Student: Which surface of the target, an anti-sigma factor antagonist, does this nanobody cover?

The target sequence: MHIRGDHAELTVGGSLDVRSAADARTVLHSALDEGAGDLVLDLSDLAALDATGLGVIMGAHRQAGRCGRRLVLRNVPPQMQRLLVATRLHRILAIEGGIRATPL

The starting nanobody: QVQLVESGGGMVQPGGSLRLSCAASGFTFGYSWMSWVRRAPGKGPEWVSTIDYDGKEISYADSVKGRFTISRDNAKNTLYLQMNSLKPEDTALYYCARPLQYPGRPEHRHWGQGTQVTVSS

The two are predicted to dock like this:
Amino acid sequence: MHIRGDHAELTVGGSLDVRSAADARTVLHSALDEGAGDLVLDLSDLAALDATGLGVIMGAHRQAGRCGRRLVLRNVPPQMQRLLVATRLHRILAIEGGIRATPL
Amino acid sequence: QVQLVESGGGMVQPGGSLRLSCAASGFTFGYSWMSWVRRAPGKGPEWVSTIDYDGKEISYADSVKGRFTISRDNAKNTLYLQMNSLKPEDTALYYCARPLQYPGRPEHRHWGQGTQVTVSS
Repeated sequence: MHIRGDHAELTVGGSLDVRSAADARTVLHSALDEGAGDLVLDLSDLAALDATGLGVIMGAHRQAGRCGRRLVLRNVPPQMQRLLVATRLHRILAIEGGIRATPL
Repeated sequence: QVQLVESGGGMVQPGGSLRLSCAASGFTFGYSWMSWVRRAPGKGPEWVSTIDYDGKEISYADSVKGRFTISRDNAKNTLYLQMNSLKPEDTALYYCARPLQYPGRPEHRHWGQGTQVTVSS
């Protein structure tokens, strides 16, 4: 798992799962604490995501709200879009490119 | 950077047909839901149709159902709108756009320059 970028835009690649969650939380929390406005997560290179990884994203969403910021997901892979719908997190998260509220 | 370039507009008689195209670049097109939005003279934007990333979920505004067909070709990064049985009230500048989904009212974040459709007898 690797995360690159700055306090406004981060690219997340590889696997966001139980093994990478602690490092991912640290990077996301630091970026949210250091900036303002939307924080964009570009997920185009994301290969794998599990329930722990979803928890990391939801933690960042909650922290963004506390900081007066908004977490925005960009380039969400189709398999992840289906997971967000199945868990109903698409009703909570801001997503570029849209996801319908109704599961497919 | 995101670019959306619409084409295929023109003048047509009522009852006629047009096919609009939208060339997309600067984002992962095959991951994105896409929409057509139109703006009639003197009016605000009106949502027309939305298609999911692989074409399996499609929705239309009531005013165009049965007459318009949205489609996409992910290999060409292109969105289409087939417009049949055109009416004068379909006269508008047509844009392709990317929706932004979040709690509350959905919005569209990126727009092209638009392509003009004029339906007149």

Tutor: The site lies mostly toward the target's C-terminal end and combines helices, strands and loops. Every structure and binding change here is a computational prediction, not an observation. Numbering runs sequentially along each chain, without an antibody scheme.

Student: Should Thr28→Ser/Trp33→Tyr/Pro99→Ala, in the binding loops CDR1 and CDR3, be considered a gain-of-binding candidate? The starting design has no reliable placement, so its contacts are unknown.

Tutor: No, it is predicted to lose binding. Its placement is also uncertain, and no single substitution can be blamed. The start remains the incumbent, our best design so far.

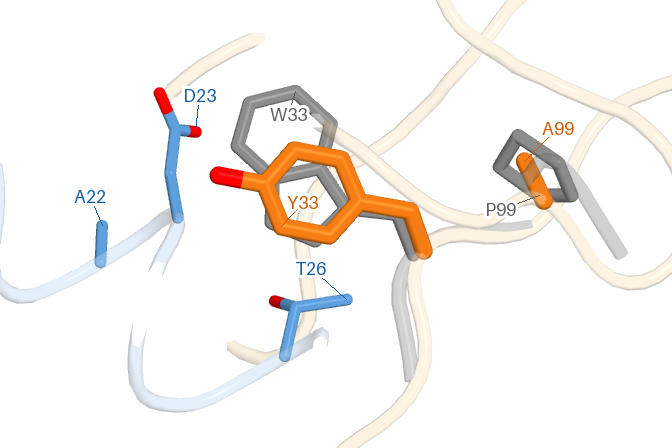
Trp33→Tyr/Pro99→Ala, with the old binder overlaid on the new pose: old side chains gray, new ones orange, and target Ala22, Asp23 and Thr26 blue. Only one of the repeated predictions is pictured each time, with dashes for its possible hydrogen bonds; the text counts only contacts that most of the models share.

Student: How does binding shift, if at all, with Ser32→Gly/Tyr53→Arg, in CDR1 and CDR2?

Tutor: Predicted binding stays about level, so neither is kept. One removes a side chain and the other trades a ring for a positive charge, but there is no dependable pose to interpret.

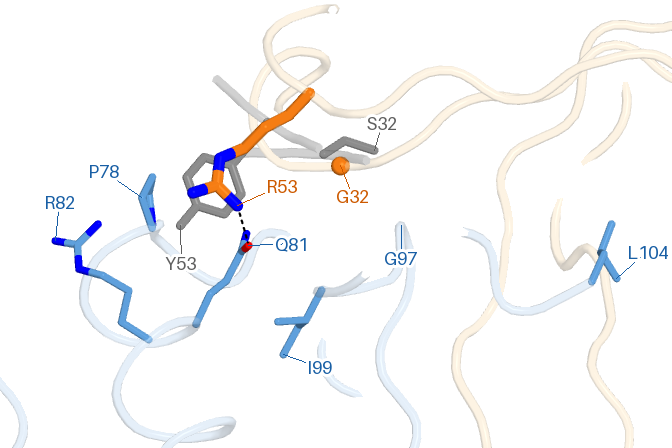
Ser32→Gly/Tyr53→Arg, with target Pro78, Gln81, Arg82 and Gly97.

Student: For Arg109→Ser in CDR3, what is the direction of any change?

Tutor: No clear change is predicted, and the incumbent stays. Removing this positive charge leaves the nanobody's position unresolved.

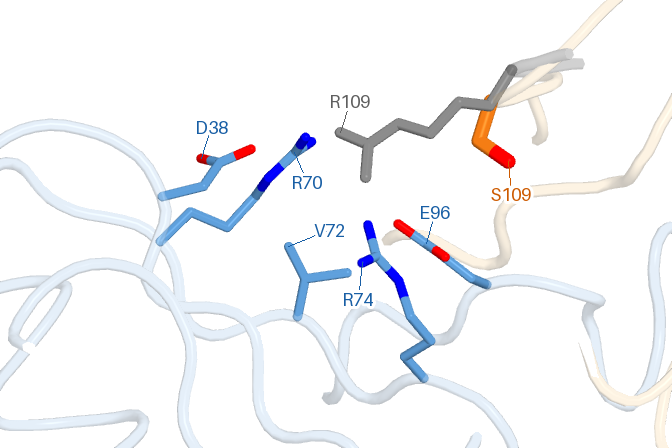
Arg109→Ser, with target Asp38, Arg70 and Glu96.

Student: Following Pro99→Val/Arg109→Ser, both in CDR3, how does the candidate compare with the incumbent?

Tutor: It is predicted to bind worse and is dropped. Since Arg109→Ser alone is neutral, the valine is the likelier cause, though no trustworthy contacts show why.

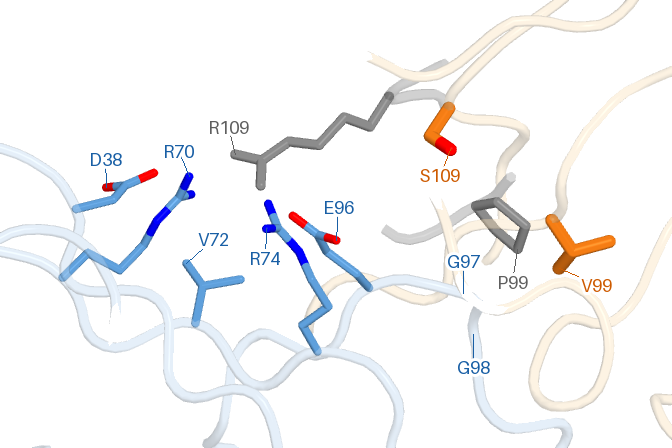
Pro99→Val/Arg109→Ser, with target Asp38, Arg70, Gly97 and Gly98.

Student: Would Tyr53→Phe/Pro99→Ala/Arg109→Lys, in CDR2 and CDR3, disrupt binding?

Tutor: Yes, modelled binding suffers, again without a settled pose, so the incumbent stands. Every losing candidate so far replaces binder Pro99, suggesting that its rigid ring helps shape CDR3.

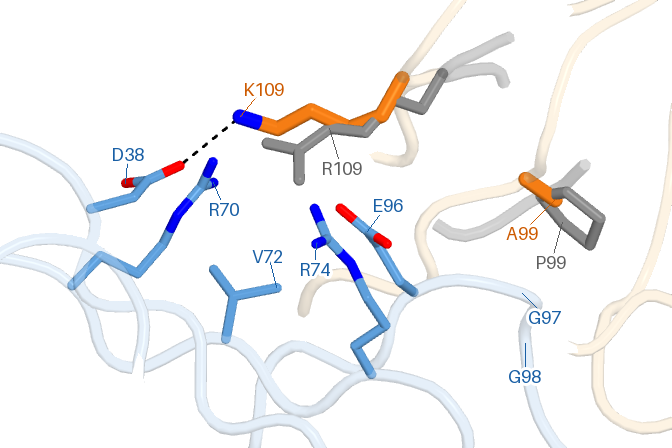
Pro99→Ala/Arg109→Lys, with target Asp38, Glu96, Gly97 and Gly98.

Student: Does Thr28→Ser/Tyr102→Phe, in CDR1 and CDR3, impair binding?

Tutor: Yes, predicted binding is impaired, and both are discarded. They remove just a methyl and a hydroxyl, and the uncertain structure cannot tell us which matters.

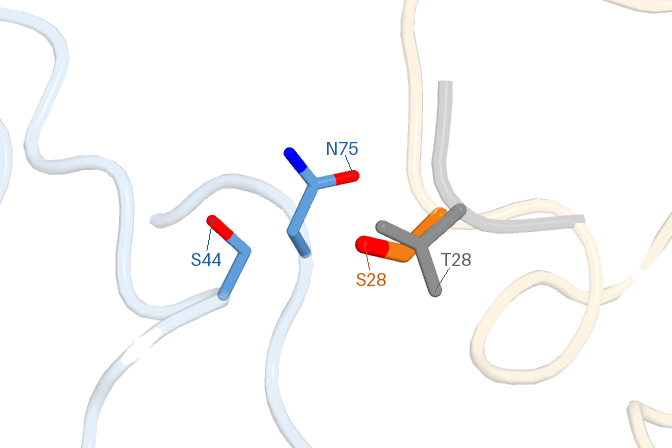
Thr28→Ser, with target Ser44 and Asn75.

Student: Does Glu57→Gln/Arg98→Lys/Leu100→Phe, in CDR2 and CDR3, count as a gain-of-binding candidate?

Tutor: Yes, it gains predicted binding and becomes the incumbent, now with a well-defined pose. Binder Lys98 forms a salt bridge with target Glu96 and rests against Gly97. Binder Phe100 lies against target Arg70, Val72, Ala94, Ile95 and Glu96, while binder Gln57 makes no lasting contact. A broad ring beside a charge pair plausibly anchors CDR3, but the substitutions cannot be credited separately.

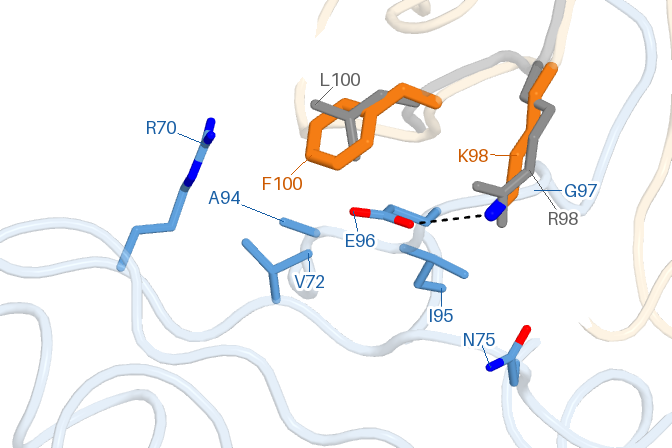
Arg98→Lys/Leu100→Phe, with target Arg70, Val72, Ala94 and Glu96.

Student: Can you tell me how binding shifts with Pro99→Leu? This CDR3 proline sits against target Gly97 and Gly98, with backbone hydrogen bonds to both.

Tutor: It shifts sharply downward in the prediction, so proline stays. The pose becomes uncertain. Proline probably holds the backbone in a shape suited to those glycines, which also fits the earlier alanine and valine candidates.

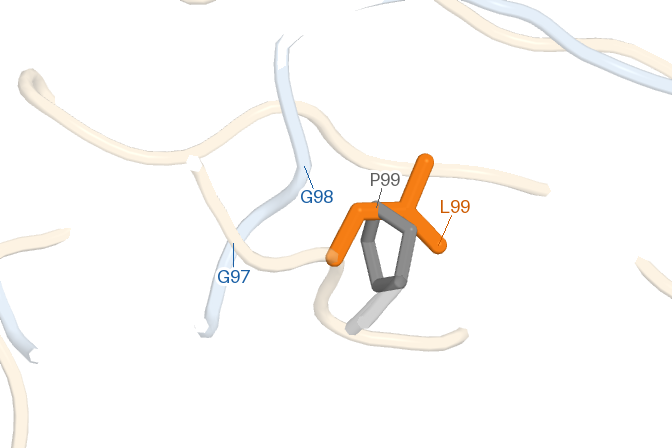
Pro99→Leu, overlaid on the earlier design's pose, with target Gly97 and Gly98.

Student: Which way does binding move with Pro103→Leu, replacing a CDR3 proline that leans on target Arg91 and Ile92?

Tutor: Upward: computed binding improves, and leucine is kept. It only grazes target Arg91, Ile92 and Leu93, but contacts appear elsewhere. Binder Gln101 and Gly104 hydrogen-bond to the backbones of target His90 and Arg91 respectively, and binder Trp33 meets target Gly97. Releasing this proline may let the loop settle closer.

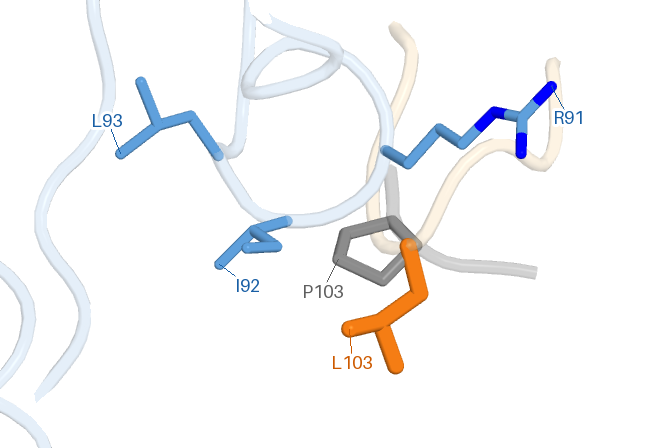
Pro103→Leu, with target Arg91, Ile92 and Leu93.

Student: How does Gly30→Ser/Arg109→Ser compare with the incumbent? In CDR1, Gly30 has no persistent contact, while binder Arg109 forms a salt bridge with target Asp38 but sits near the similarly charged target Arg70.

Tutor: It is predicted to bind better, and both carry forward. Binder Ser30 finds no regular partner, and Ser109 brushes target Glu96. Relieving repulsion may outweigh losing the salt bridge. However, Arg109→Ser is neutral in the starting design, and Ser30 could contribute through loop shape.

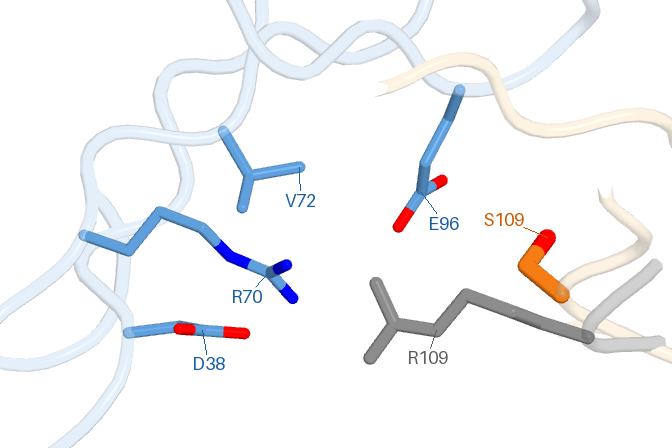
Arg109→Ser, with target Asp38, Arg70, Val72 and Glu96.

Student: Would Pro99→Leu disrupt binding in this incumbent, where the proline's backbone still bonds to target Gly97 and Gly98?

Tutor: Yes, predicted binding is severely disrupted, and proline is retained. The defined pose disappears again, so the intervening changes apparently do not replace its shaping role.

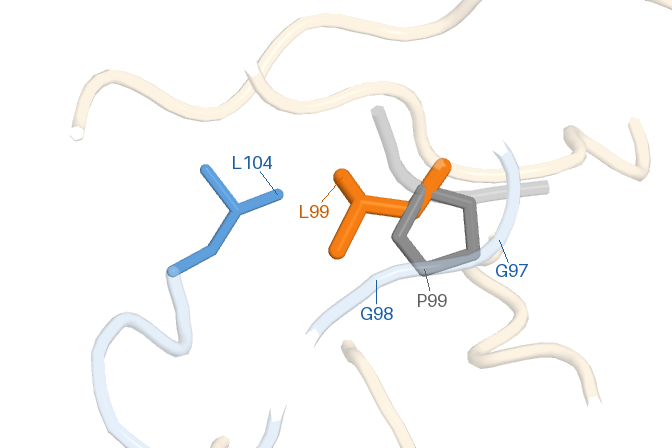
Pro99→Leu, with target Gly97, Gly98 and Leu104.

Student: Does Ser32→Trp impair binding? This CDR1 serine makes only glancing contact with target Gly97.

Tutor: Yes, modelled binding is greatly impaired, and serine stays. The candidate has no reliable placement. Tryptophan is probably too bulky here, whereas tiny glycine appears in an earlier neutral pair.

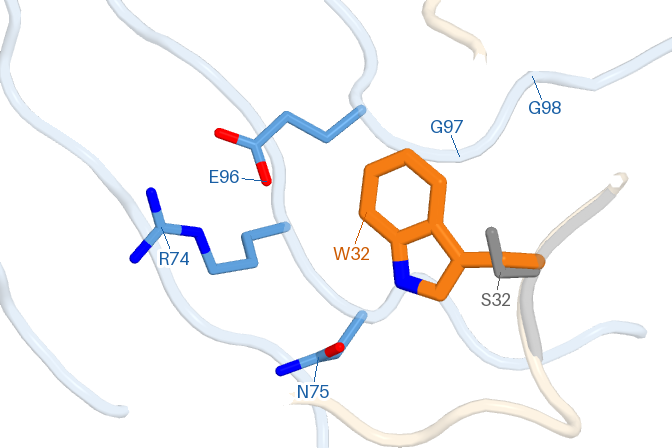
Ser32→Trp, overlaid on the earlier design's pose, with target Arg74, Asn75 and Gly97.

Student: Should Lys56→Ser/Ile58→Lys be considered a gain? Neither CDR2 residue consistently touches the target.

Tutor: No, the predicted effect is neutral, and the pair is not adopted. The replacements also stay clear of the target, which probably explains why little changes.

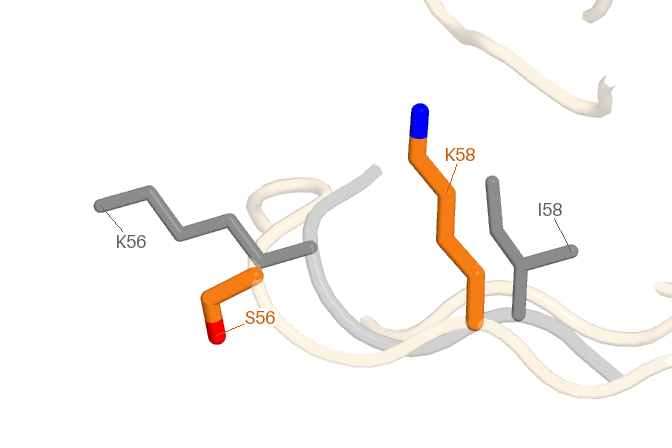
Lys56→Ser/Ile58→Lys, with no target residue near enough to draw.

Student: For Phe100→Val, what is the direction of any change? The CDR3 ring currently covers target Arg70, Ala94, Ile95 and Glu96.

Tutor: Steeply downward: predicted binding deteriorates, so phenylalanine remains. No dependable pose survives. Valine is hydrophobic too, but likely too short to span that patch.

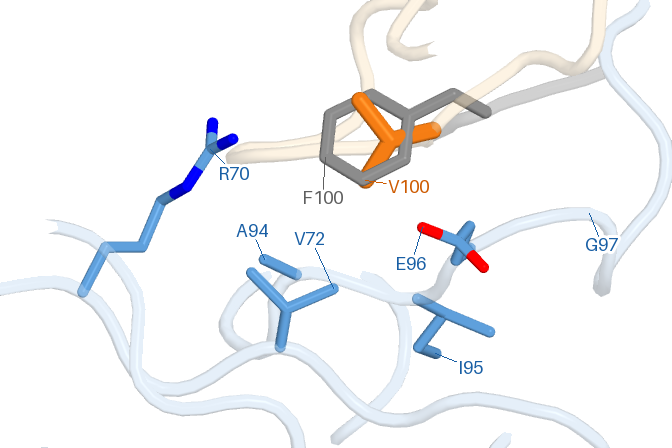
Phe100→Val, with target Arg70, Ala94, Ile95 and Glu96.

Student: Following Glu107→Ser, at a CDR3 position without stable target contact, how does binding compare?

Tutor: It is predicted to be better, making this the incumbent. Serine has no stable contact either, so the contacts do not explain the gain.

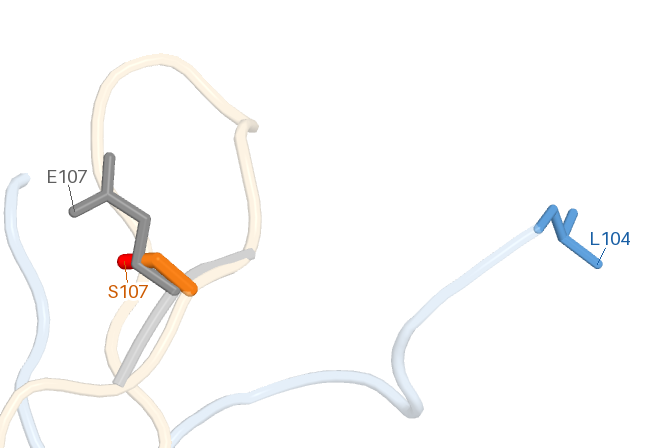
Glu107→Ser, with target Leu104.

Student: Would Trp33→Thr/His110→Tyr disrupt binding? In CDR1, Trp33 lies along target Gly97 through Ala101 and hydrogen-bonds to target Gln81 and the Gly97 backbone. In CDR3, His110 skims target Glu96.

Tutor: Yes, computed binding falls heavily, and both are rejected. Binder Thr33 still bonds to target Gly97 but loses the broad packing and the Gln81 bond. Binder Tyr110 grazes target Arg74 and Glu96, and binder Tyr53 loses contact with target Gln81. Binder Trp47, Thr50 and Asp52 gain contacts with the target's tail, apparently without compensating. The missing tryptophan ring is the likelier cause, though it is not isolated.

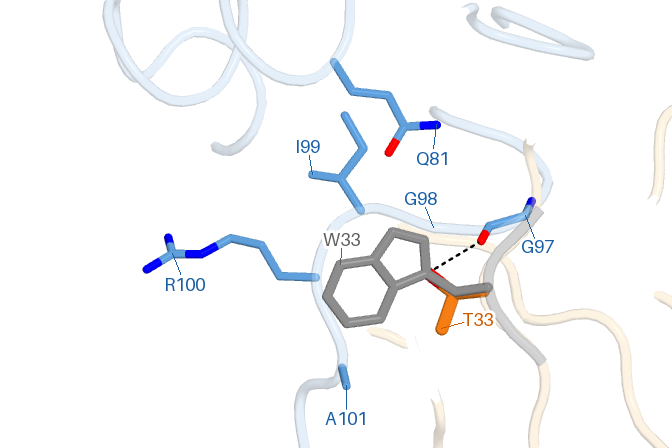
Trp33→Thr, with target Gln81 and Gly97 through Ala101.

Student: Does Phe100→Met impair binding, given that ring's contacts with target Arg70 and Ala94 through Glu96?

Tutor: Yes, predicted binding is far weaker, and the incumbent holds. Methionine reaches only target Val72 and Glu96, although binder Thr50 picks up target Ala101. Together with valine's result, this suggests that the patch prefers a broad, flat ring to an aliphatic chain.

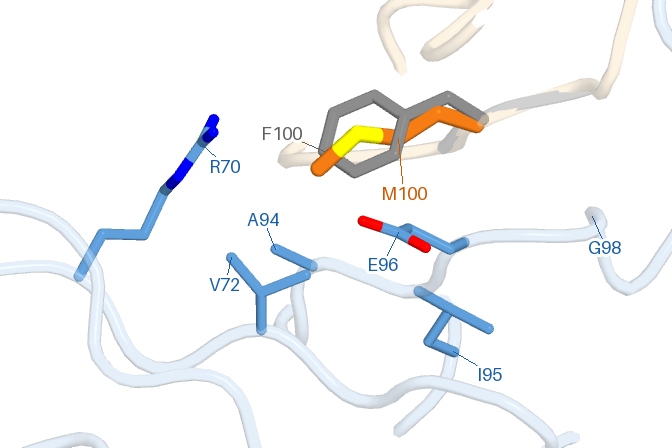
Phe100→Met, with target Arg70, Val72, Ala94 and Glu96.

Student: Should Tyr102→Val be considered a gain-of-binding candidate? This CDR3 tyrosine rests on target Arg70 and Ala94.

Tutor: No, a large loss is predicted, so tyrosine stays. Valine keeps target Ala94 but loses Arg70, while binder Trp47 gains target Leu104. Aromatic rings pack well against arginine, and valine probably lacks the reach.

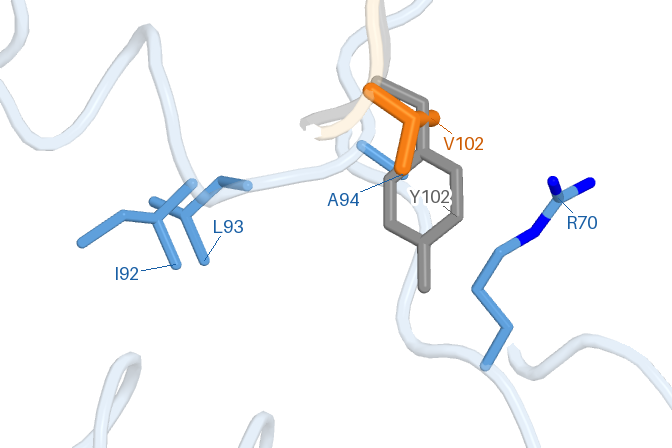
Tyr102→Val, with target Arg70, Ile92, Leu93 and Ala94.

Student: Which design is best overall?

Tutor: The incumbent carrying Gly30→Ser/Glu57→Gln/Arg98→Lys/Leu100→Phe/Pro103→Leu/Glu107→Ser/Arg109→Ser. It is predicted to bind far better than the start, with a confidently modelled interface.

Its sequence: QVQLVESGGGMVQPGGSLRLSCAASGFTFSYSWMSWVRRAPGKGPEWVSTIDYDGKQISYADSVKGRFTISRDNAKNTLYLQMNSLKPEDTALYYCAKPFQYLGRPSHSHWGQGTQVTVSS

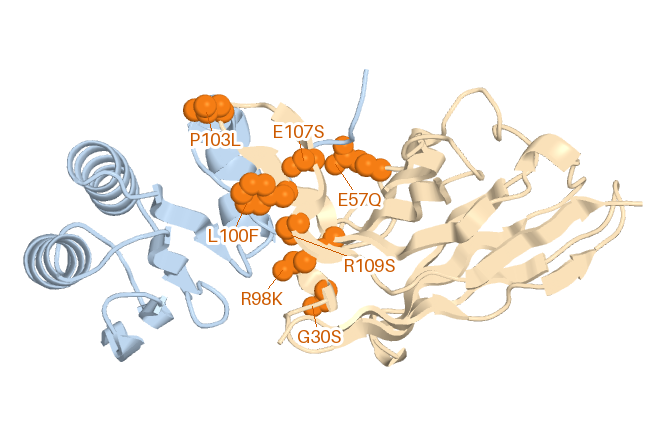
The whole final complex, with the target pale blue, the binder pale orange and side chains that differ from the start as orange spheres.

Student: What does this target want from a binder?

Tutor: The predictions favor aromatic side chains on a well-shaped backbone. Binder Phe100 and Tyr102 cover the patch around target Arg70 and Ala94, while binder Trp33 spans target Gly97 through Ala101. They also favor proline at binder position 99, against the target's two glycines, and leucine over proline at 103, where neighboring residues bond to the target backbone.

Less firmly, because the substitutions come in groups, they favor binder Lys98 opposite target Glu96 and a small, neutral residue at binder position 109. Serine is preferred to glutamate at binder position 107, for unclear reasons. On the binder, the predictions argue against bulk at 32, replacing Pro99, and giving up the rings at 100, 102 and probably 33.